Biochemist: The target is a Pyrobaculum protein, listed among the ferredoxin subunits of nitrite reductase and ring-hydroxylating dioxygenase: MKIKIRDLPEVAIVPIPELEAFVVRRGGEVYVYRDECPHAFCNFTTAGQLEGDHIVCTCHWCKFDLRTGASLTPELTAEPLRKISYRVEGEYIVFT

The starting antibody Fv, numbered sequentially along each chain, is: VH: QVQLQESGPGLVKPSETLSLTCTVSGFTGTPYLDHWVRQAPGKGLEWLGVIGSYGRTYYNTPFTSRLTISVDTSKNQFSLKLSSVTAADTAVYYCARSEYSYIDHWGQGTLVTVSS VL: EIVLTQSPDFQSVTPKEKVTITCRASQSVKKFLHWYQQKPDQSPKLLIKHATELESGIPSRFSGSGSGTDFTLTINSLEAEDAATYYCQQYLYEPLTFGQGTKLEIK

All structures and binding effects discussed here are predicted rather than measured.

How should heavy-chain Y54R, R56N and T57V together compare with the start?

Structural biologist: Binding is likely impaired, so the start remains the working design. Heavy-chain Tyr54 originally hydrogen-bonds to target Asp35, and heavy-chain Arg56 forms a salt bridge with target Glu36, while heavy-chain Thr57 only grazes target Phe41. Losing those bonds could be costly, but this candidate cannot be placed reliably.

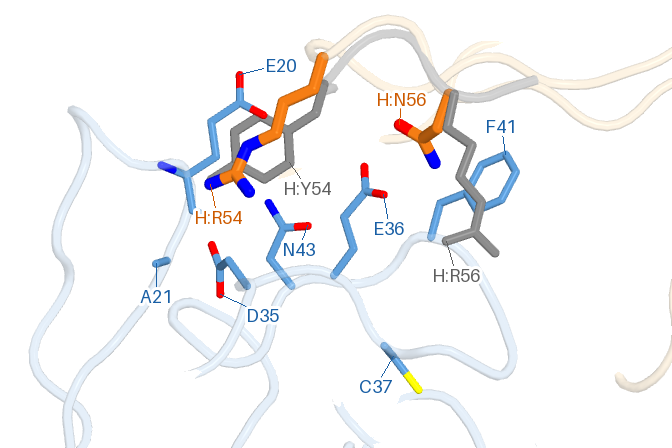
Heavy-chain Y54R and R56N are overlaid on the earlier pose near target Asp35 and Glu36, with old side chains gray, new ones orange and target residues blue. Dashes in these pictures mark polar contacts in a single prediction; the text follows the consensus of the predictions, so the two can differ.

Biochemist: Do heavy-chain R56H and light-chain F32M and Y93F make a stronger binder or a weaker one?

Structural biologist: A weaker one is predicted. The swaps remove the salt-bridging arginine and alter the light-chain rings resting against target His60 and Leu76. The new pose is uncertain, and no single swap can be blamed.

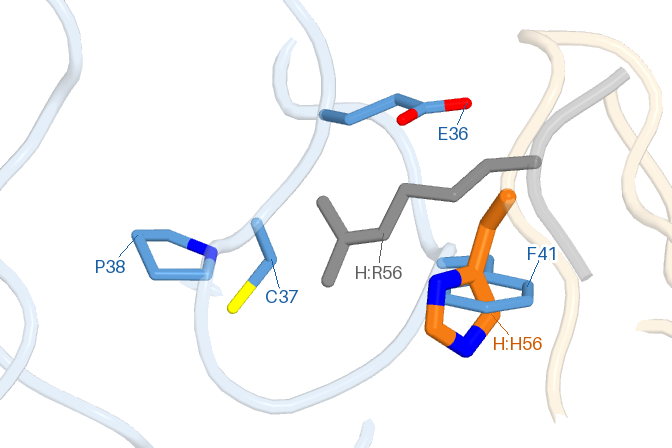
Heavy-chain R56H is overlaid on the earlier pose beside target Glu36 and Phe41.

Biochemist: Would you expect heavy-chain L33N with light-chain Y93V and E94L to loosen the hold?

Structural biologist: No, the modelled hold tightens, and this becomes the working design. Heavy-chain Asn33 keeps leucine's contact with target Phe41 and adds a hydrogen bond to its backbone. Light-chain Leu94 settles against that same residue, which glutamate hardly reached, while light-chain Val93 gives up contact with target Leu76. A better fit around the target's phenylalanine plausibly helps, though the swaps cannot be credited separately.

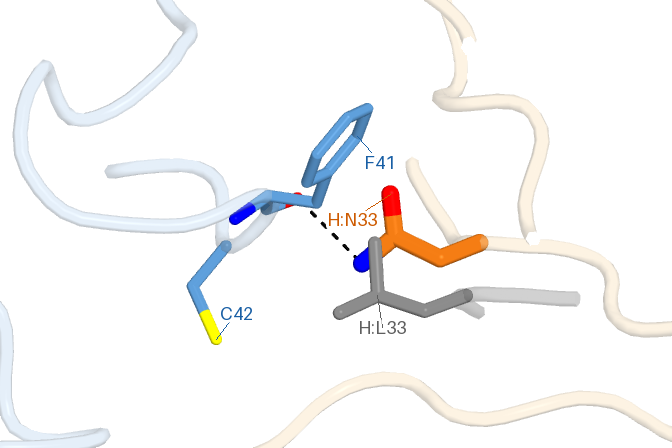
Heavy-chain L33N is shown with target Phe41 and Cys42.

Biochemist: Does light-chain Y91D improve binding?

Structural biologist: Yes, by a large predicted margin, so it is kept. Light-chain Asp91 preserves the backbone hydrogen bond to target His60 and adds a side-chain bond to it. A carboxylate is a good partner for histidine's ring NH, which may explain the gain.

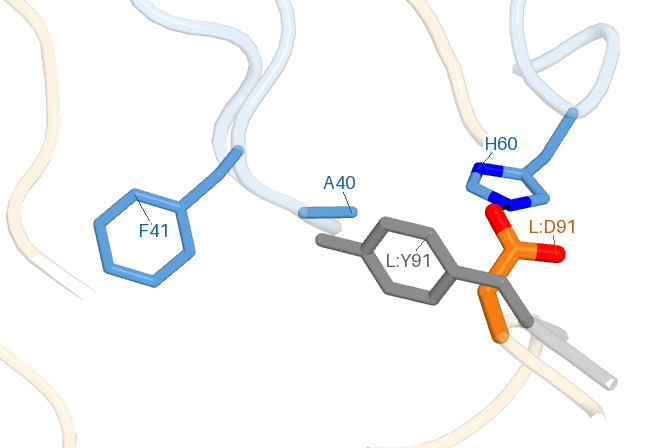
Light-chain Y91D is shown with target Ala40, Phe41 and His60.

Biochemist: What is the expected outcome of heavy-chain N33Y?

Structural biologist: Probably poorer binding than the working design. Tyrosine touches target Phe41 and Cys42 and bonds to the backbone of target Asn43, but asparagine's bond to the Phe41 backbone disappears. Heavy-chain Arg56 also loses its bond to the backbone of target Ala40. The larger ring seems to disturb well-placed polar contacts.

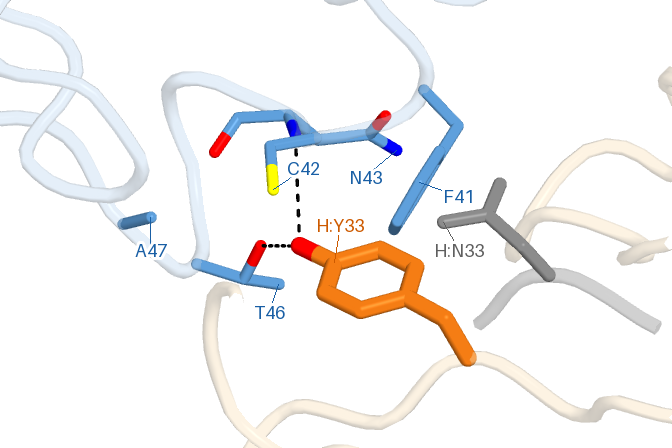
Heavy-chain N33Y appears beside target Phe41, Cys42 and Asn43.

Biochemist: Is a candidate with heavy-chain P31Y, Y54E and R56F stronger or weaker?

Structural biologist: Much weaker, by prediction. Heavy-chain Pro31 normally meets target Asn43, while heavy-chain Tyr54 and Arg56 engage the target's acidic patch of Glu20, Asp35 and Glu36. Adding negative charge there while removing positive charge could cause repulsion, although there is no dependable pose to confirm it.

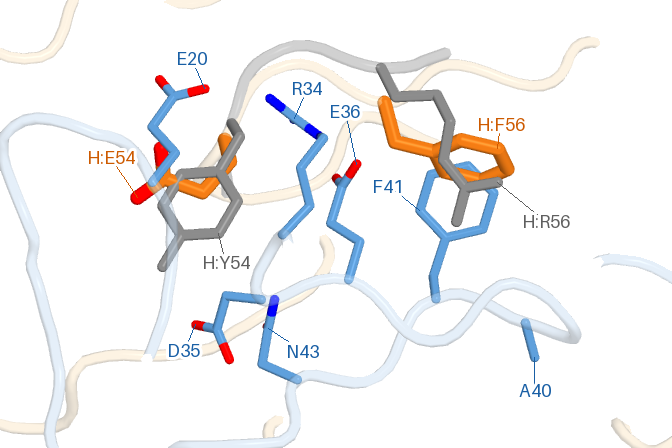
Heavy-chain Y54E and R56F are overlaid on the earlier pose near target Glu20, Asp35 and Glu36.

Biochemist: Would heavy-chain Y100R loosen the grip?

Structural biologist: No, the computed grip is about the same, and tyrosine stays. Its ring lies against target Thr46 and Ala47, whereas arginine hydrogen-bonds to target Thr58 and touches Cys59. One set of contacts apparently compensates for the other.

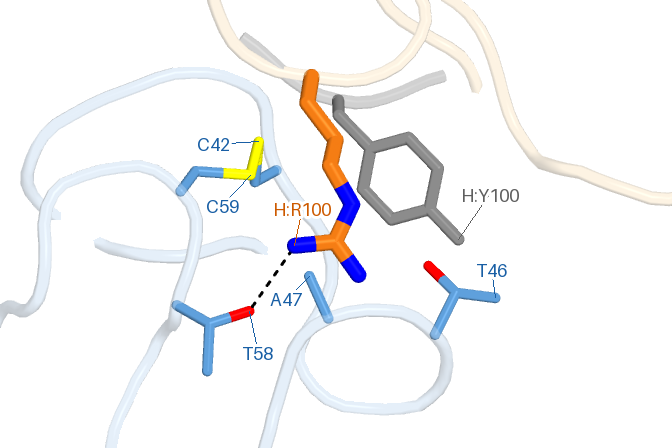
Heavy-chain Y100R is shown among target Thr46, Ala47, Thr58 and Cys59.

Biochemist: Does heavy-chain G52I help binding?

Structural biologist: No, predicted binding is far worse. Glycine only brushes target Phe41, while isoleucine presses against it and target Glu36. However, heavy-chain Arg56 and Tyr58 both lose contact with that phenylalanine, and the arginine loses its bond to target Ala40. Glycine probably leaves room these neighbours need.

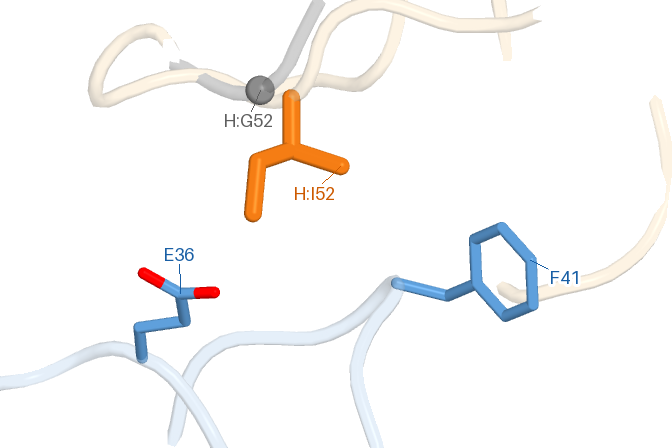
Heavy-chain G52I appears beside target Glu36 and Phe41.

Biochemist: How should heavy-chain S53D and Y100N with light-chain D91S fare?

Structural biologist: Binding is likely to be severely impaired. The swaps replace a serine bonded to target Asn43, a ring against target Thr46 and Ala47, and the carboxylate bonded to target His60. The earlier gain from light-chain Asp91 makes its loss a suspect, but the new contacts are unresolved.

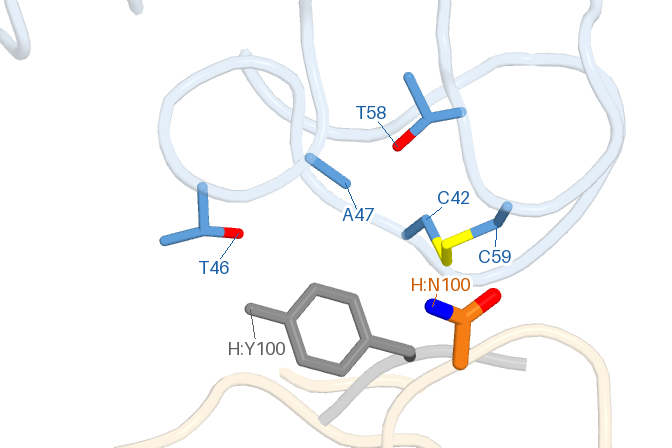
Heavy-chain Y100N is shown with target Thr46, Ala47 and Cys59.

Biochemist: Which better describes heavy-chain R56K, stronger or weaker?

Structural biologist: Weaker, in the prediction. Lysine still touches target Phe41, but lacks arginine's salt bridge to target Glu36 and its bond to the Ala40 backbone. Positive charge alone seems insufficient without arginine's reach and branched hydrogen-bonding tip.

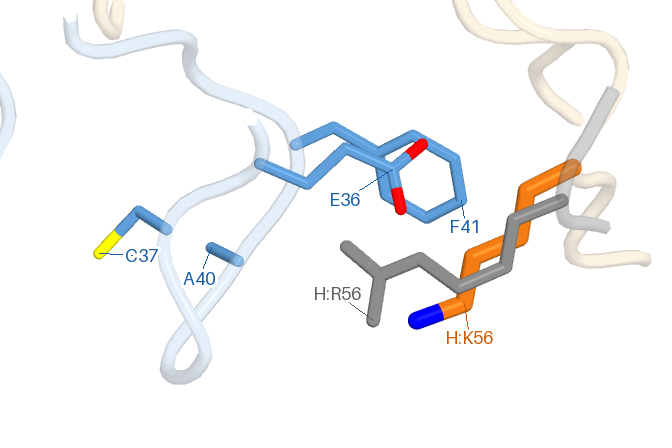
Heavy-chain R56K appears with target Glu36, Ala40 and Phe41.

Biochemist: Would heavy-chain V50I and S101F with light-chain D91H loosen the hold?

Structural biologist: Yes, it is expected to loosen. Heavy-chain Ile50 meets target Phe41 as valine does, and heavy-chain Phe101 extends serine's contact with target His60 to Cys42 and Cys59. Light-chain His91, though, keeps only the backbone bond to target His60. Losing the carboxylate may outweigh the extra packing, but the effects are entangled.

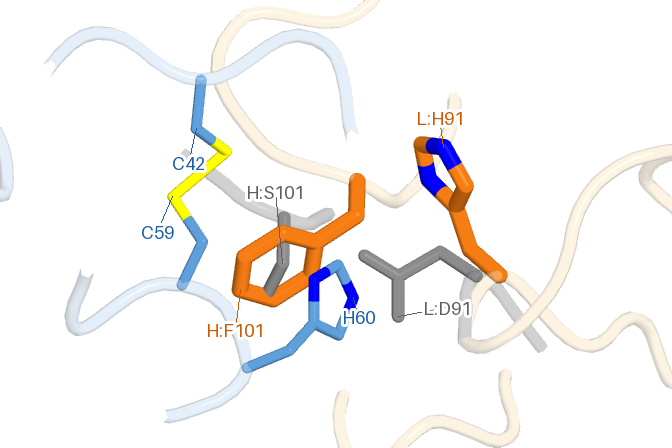
Heavy-chain S101F and light-chain D91H are shown with target Cys42, Cys59 and His60.

Biochemist: Does heavy-chain E99V improve binding?

Structural biologist: Yes, predicted binding improves, and the swap joins the working design. Glutamate skims target Thr46, and valine makes only glancing contact with target Cys42, Thr46 and Cys59. Nearby, heavy-chain Ser101 gains contact with target Cys59. These small shifts explain little, though removing a charge at the interface may lower the cost of shedding water.

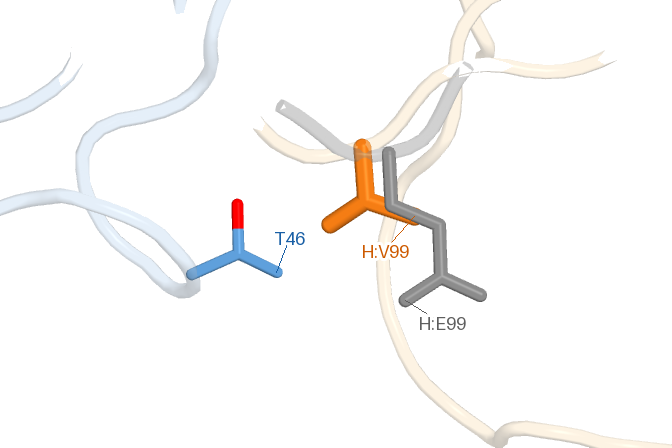
Heavy-chain E99V appears near target Thr46.

Biochemist: What do you expect from heavy-chain Y54S?

Structural biologist: A large predicted loss against the working design. Tyrosine spans target Glu20, Asp35 and Glu36, bonding to the aspartate. Serine engages only target Glu36, albeit with new hydrogen bonds. Those apparently cannot replace the ring's broad coverage.

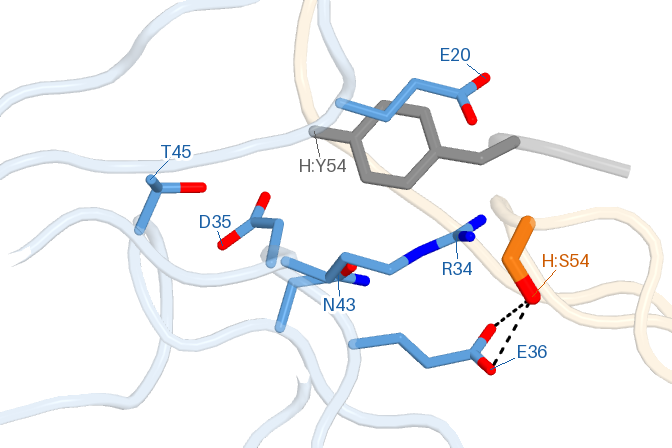
Heavy-chain Y54S is shown with target Glu20, Asp35 and Glu36.

Biochemist: Do heavy-chain T30I and P31Y with light-chain K30L give a stronger or weaker binder?

Structural biologist: A far weaker one, as modelled. Both heavy-chain positions lose target Thr46, with the new tyrosine lying against target Asn43 and Thr45. Light-chain position 30 scarcely reaches target Leu76 either way. Heavy-chain Tyr54 and Arg56 also lose packing against target Glu36, suggesting that the disturbance spreads to the neighbouring loop.

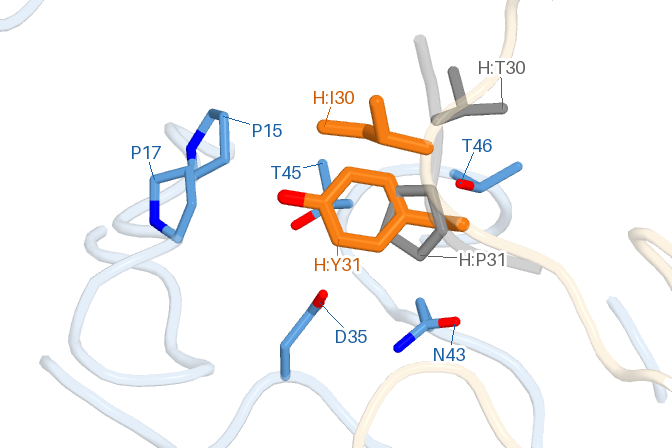
Heavy-chain T30I and P31Y appear beside target Asn43, Thr45 and Thr46.

Biochemist: Would heavy-chain P31L with light-chain T52S and E55M weaken the hold?

Structural biologist: No, the predicted hold is essentially unchanged, and the working design stands. Leucine keeps proline's contact with target Asn43 but loses target Thr46, which heavy-chain Tyr100 picks up. Neither light-chain position touches the target consistently, before or after.

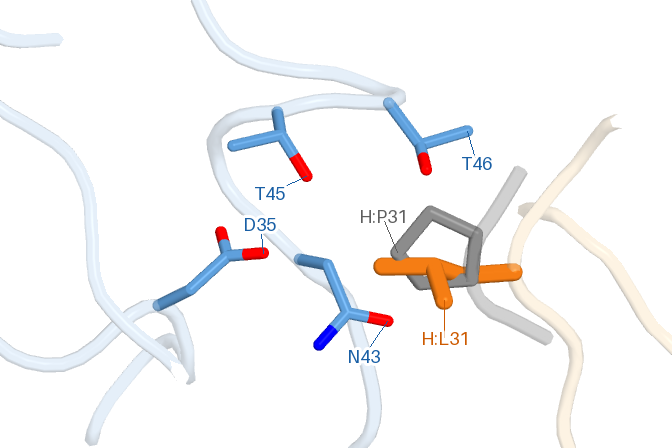
Heavy-chain P31L is shown with target Asn43 and Thr46.

Biochemist: Which design comes out best overall?

Structural biologist: The one carrying heavy-chain L33N and E99V with light-chain Y91D, Y93V and E94L. It is predicted to bind far better than the start, with a confidently modelled interface. Its sequence is: VH: QVQLQESGPGLVKPSETLSLTCTVSGFTGTPYNDHWVRQAPGKGLEWLGVIGSYGRTYYNTPFTSRLTISVDTSKNQFSLKLSSVTAADTAVYYCARSVYSYIDHWGQGTLVTVSS VL: EIVLTQSPDFQSVTPKEKVTITCRASQSVKKFLHWYQQKPDQSPKLLIKHATELESGIPSRFSGSGSGTDFTLTINSLEAEDAATYYCQQDLVLPLTFGQGTKLEIK

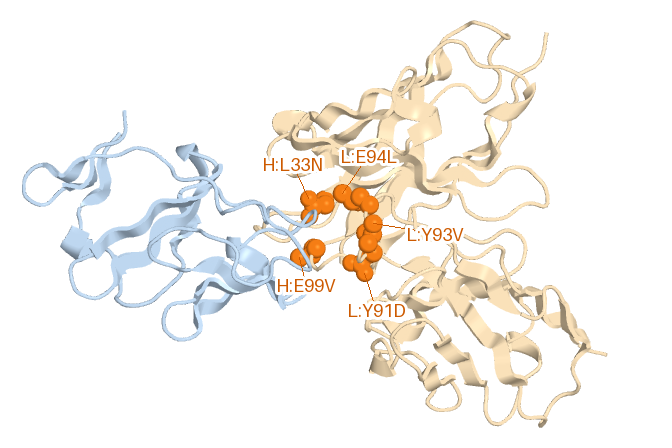
The whole final complex shows the target in pale blue and the binder in pale orange, with side chains that differ from the start as orange spheres.

Biochemist: What does this target want from a binder?

Structural biologist: The predictions favor surrounding target Phe41 with nonpolar surface from heavy-chain Val50 and Tyr58 and light-chain Leu94, while a compact heavy-chain Asn33 bonds to its backbone. Target His60 is best served by a carboxylate at light-chain position 91, flanked by light-chain Phe32 and Leu92. The acidic patch suits the broad ring of heavy-chain Tyr54 and the salt bridge of heavy-chain Arg56. At heavy-chain position 99, valine is preferred to glutamate, while position 100 accepts tyrosine or arginine.

They argue against adding bulk at heavy-chain positions 33 and 52, shrinking heavy-chain Tyr54, or replacing heavy-chain Arg56, even with lysine. Extra contacts are not expected to pay when they cost the existing bonds and packing around target Glu36, Phe41 and His60.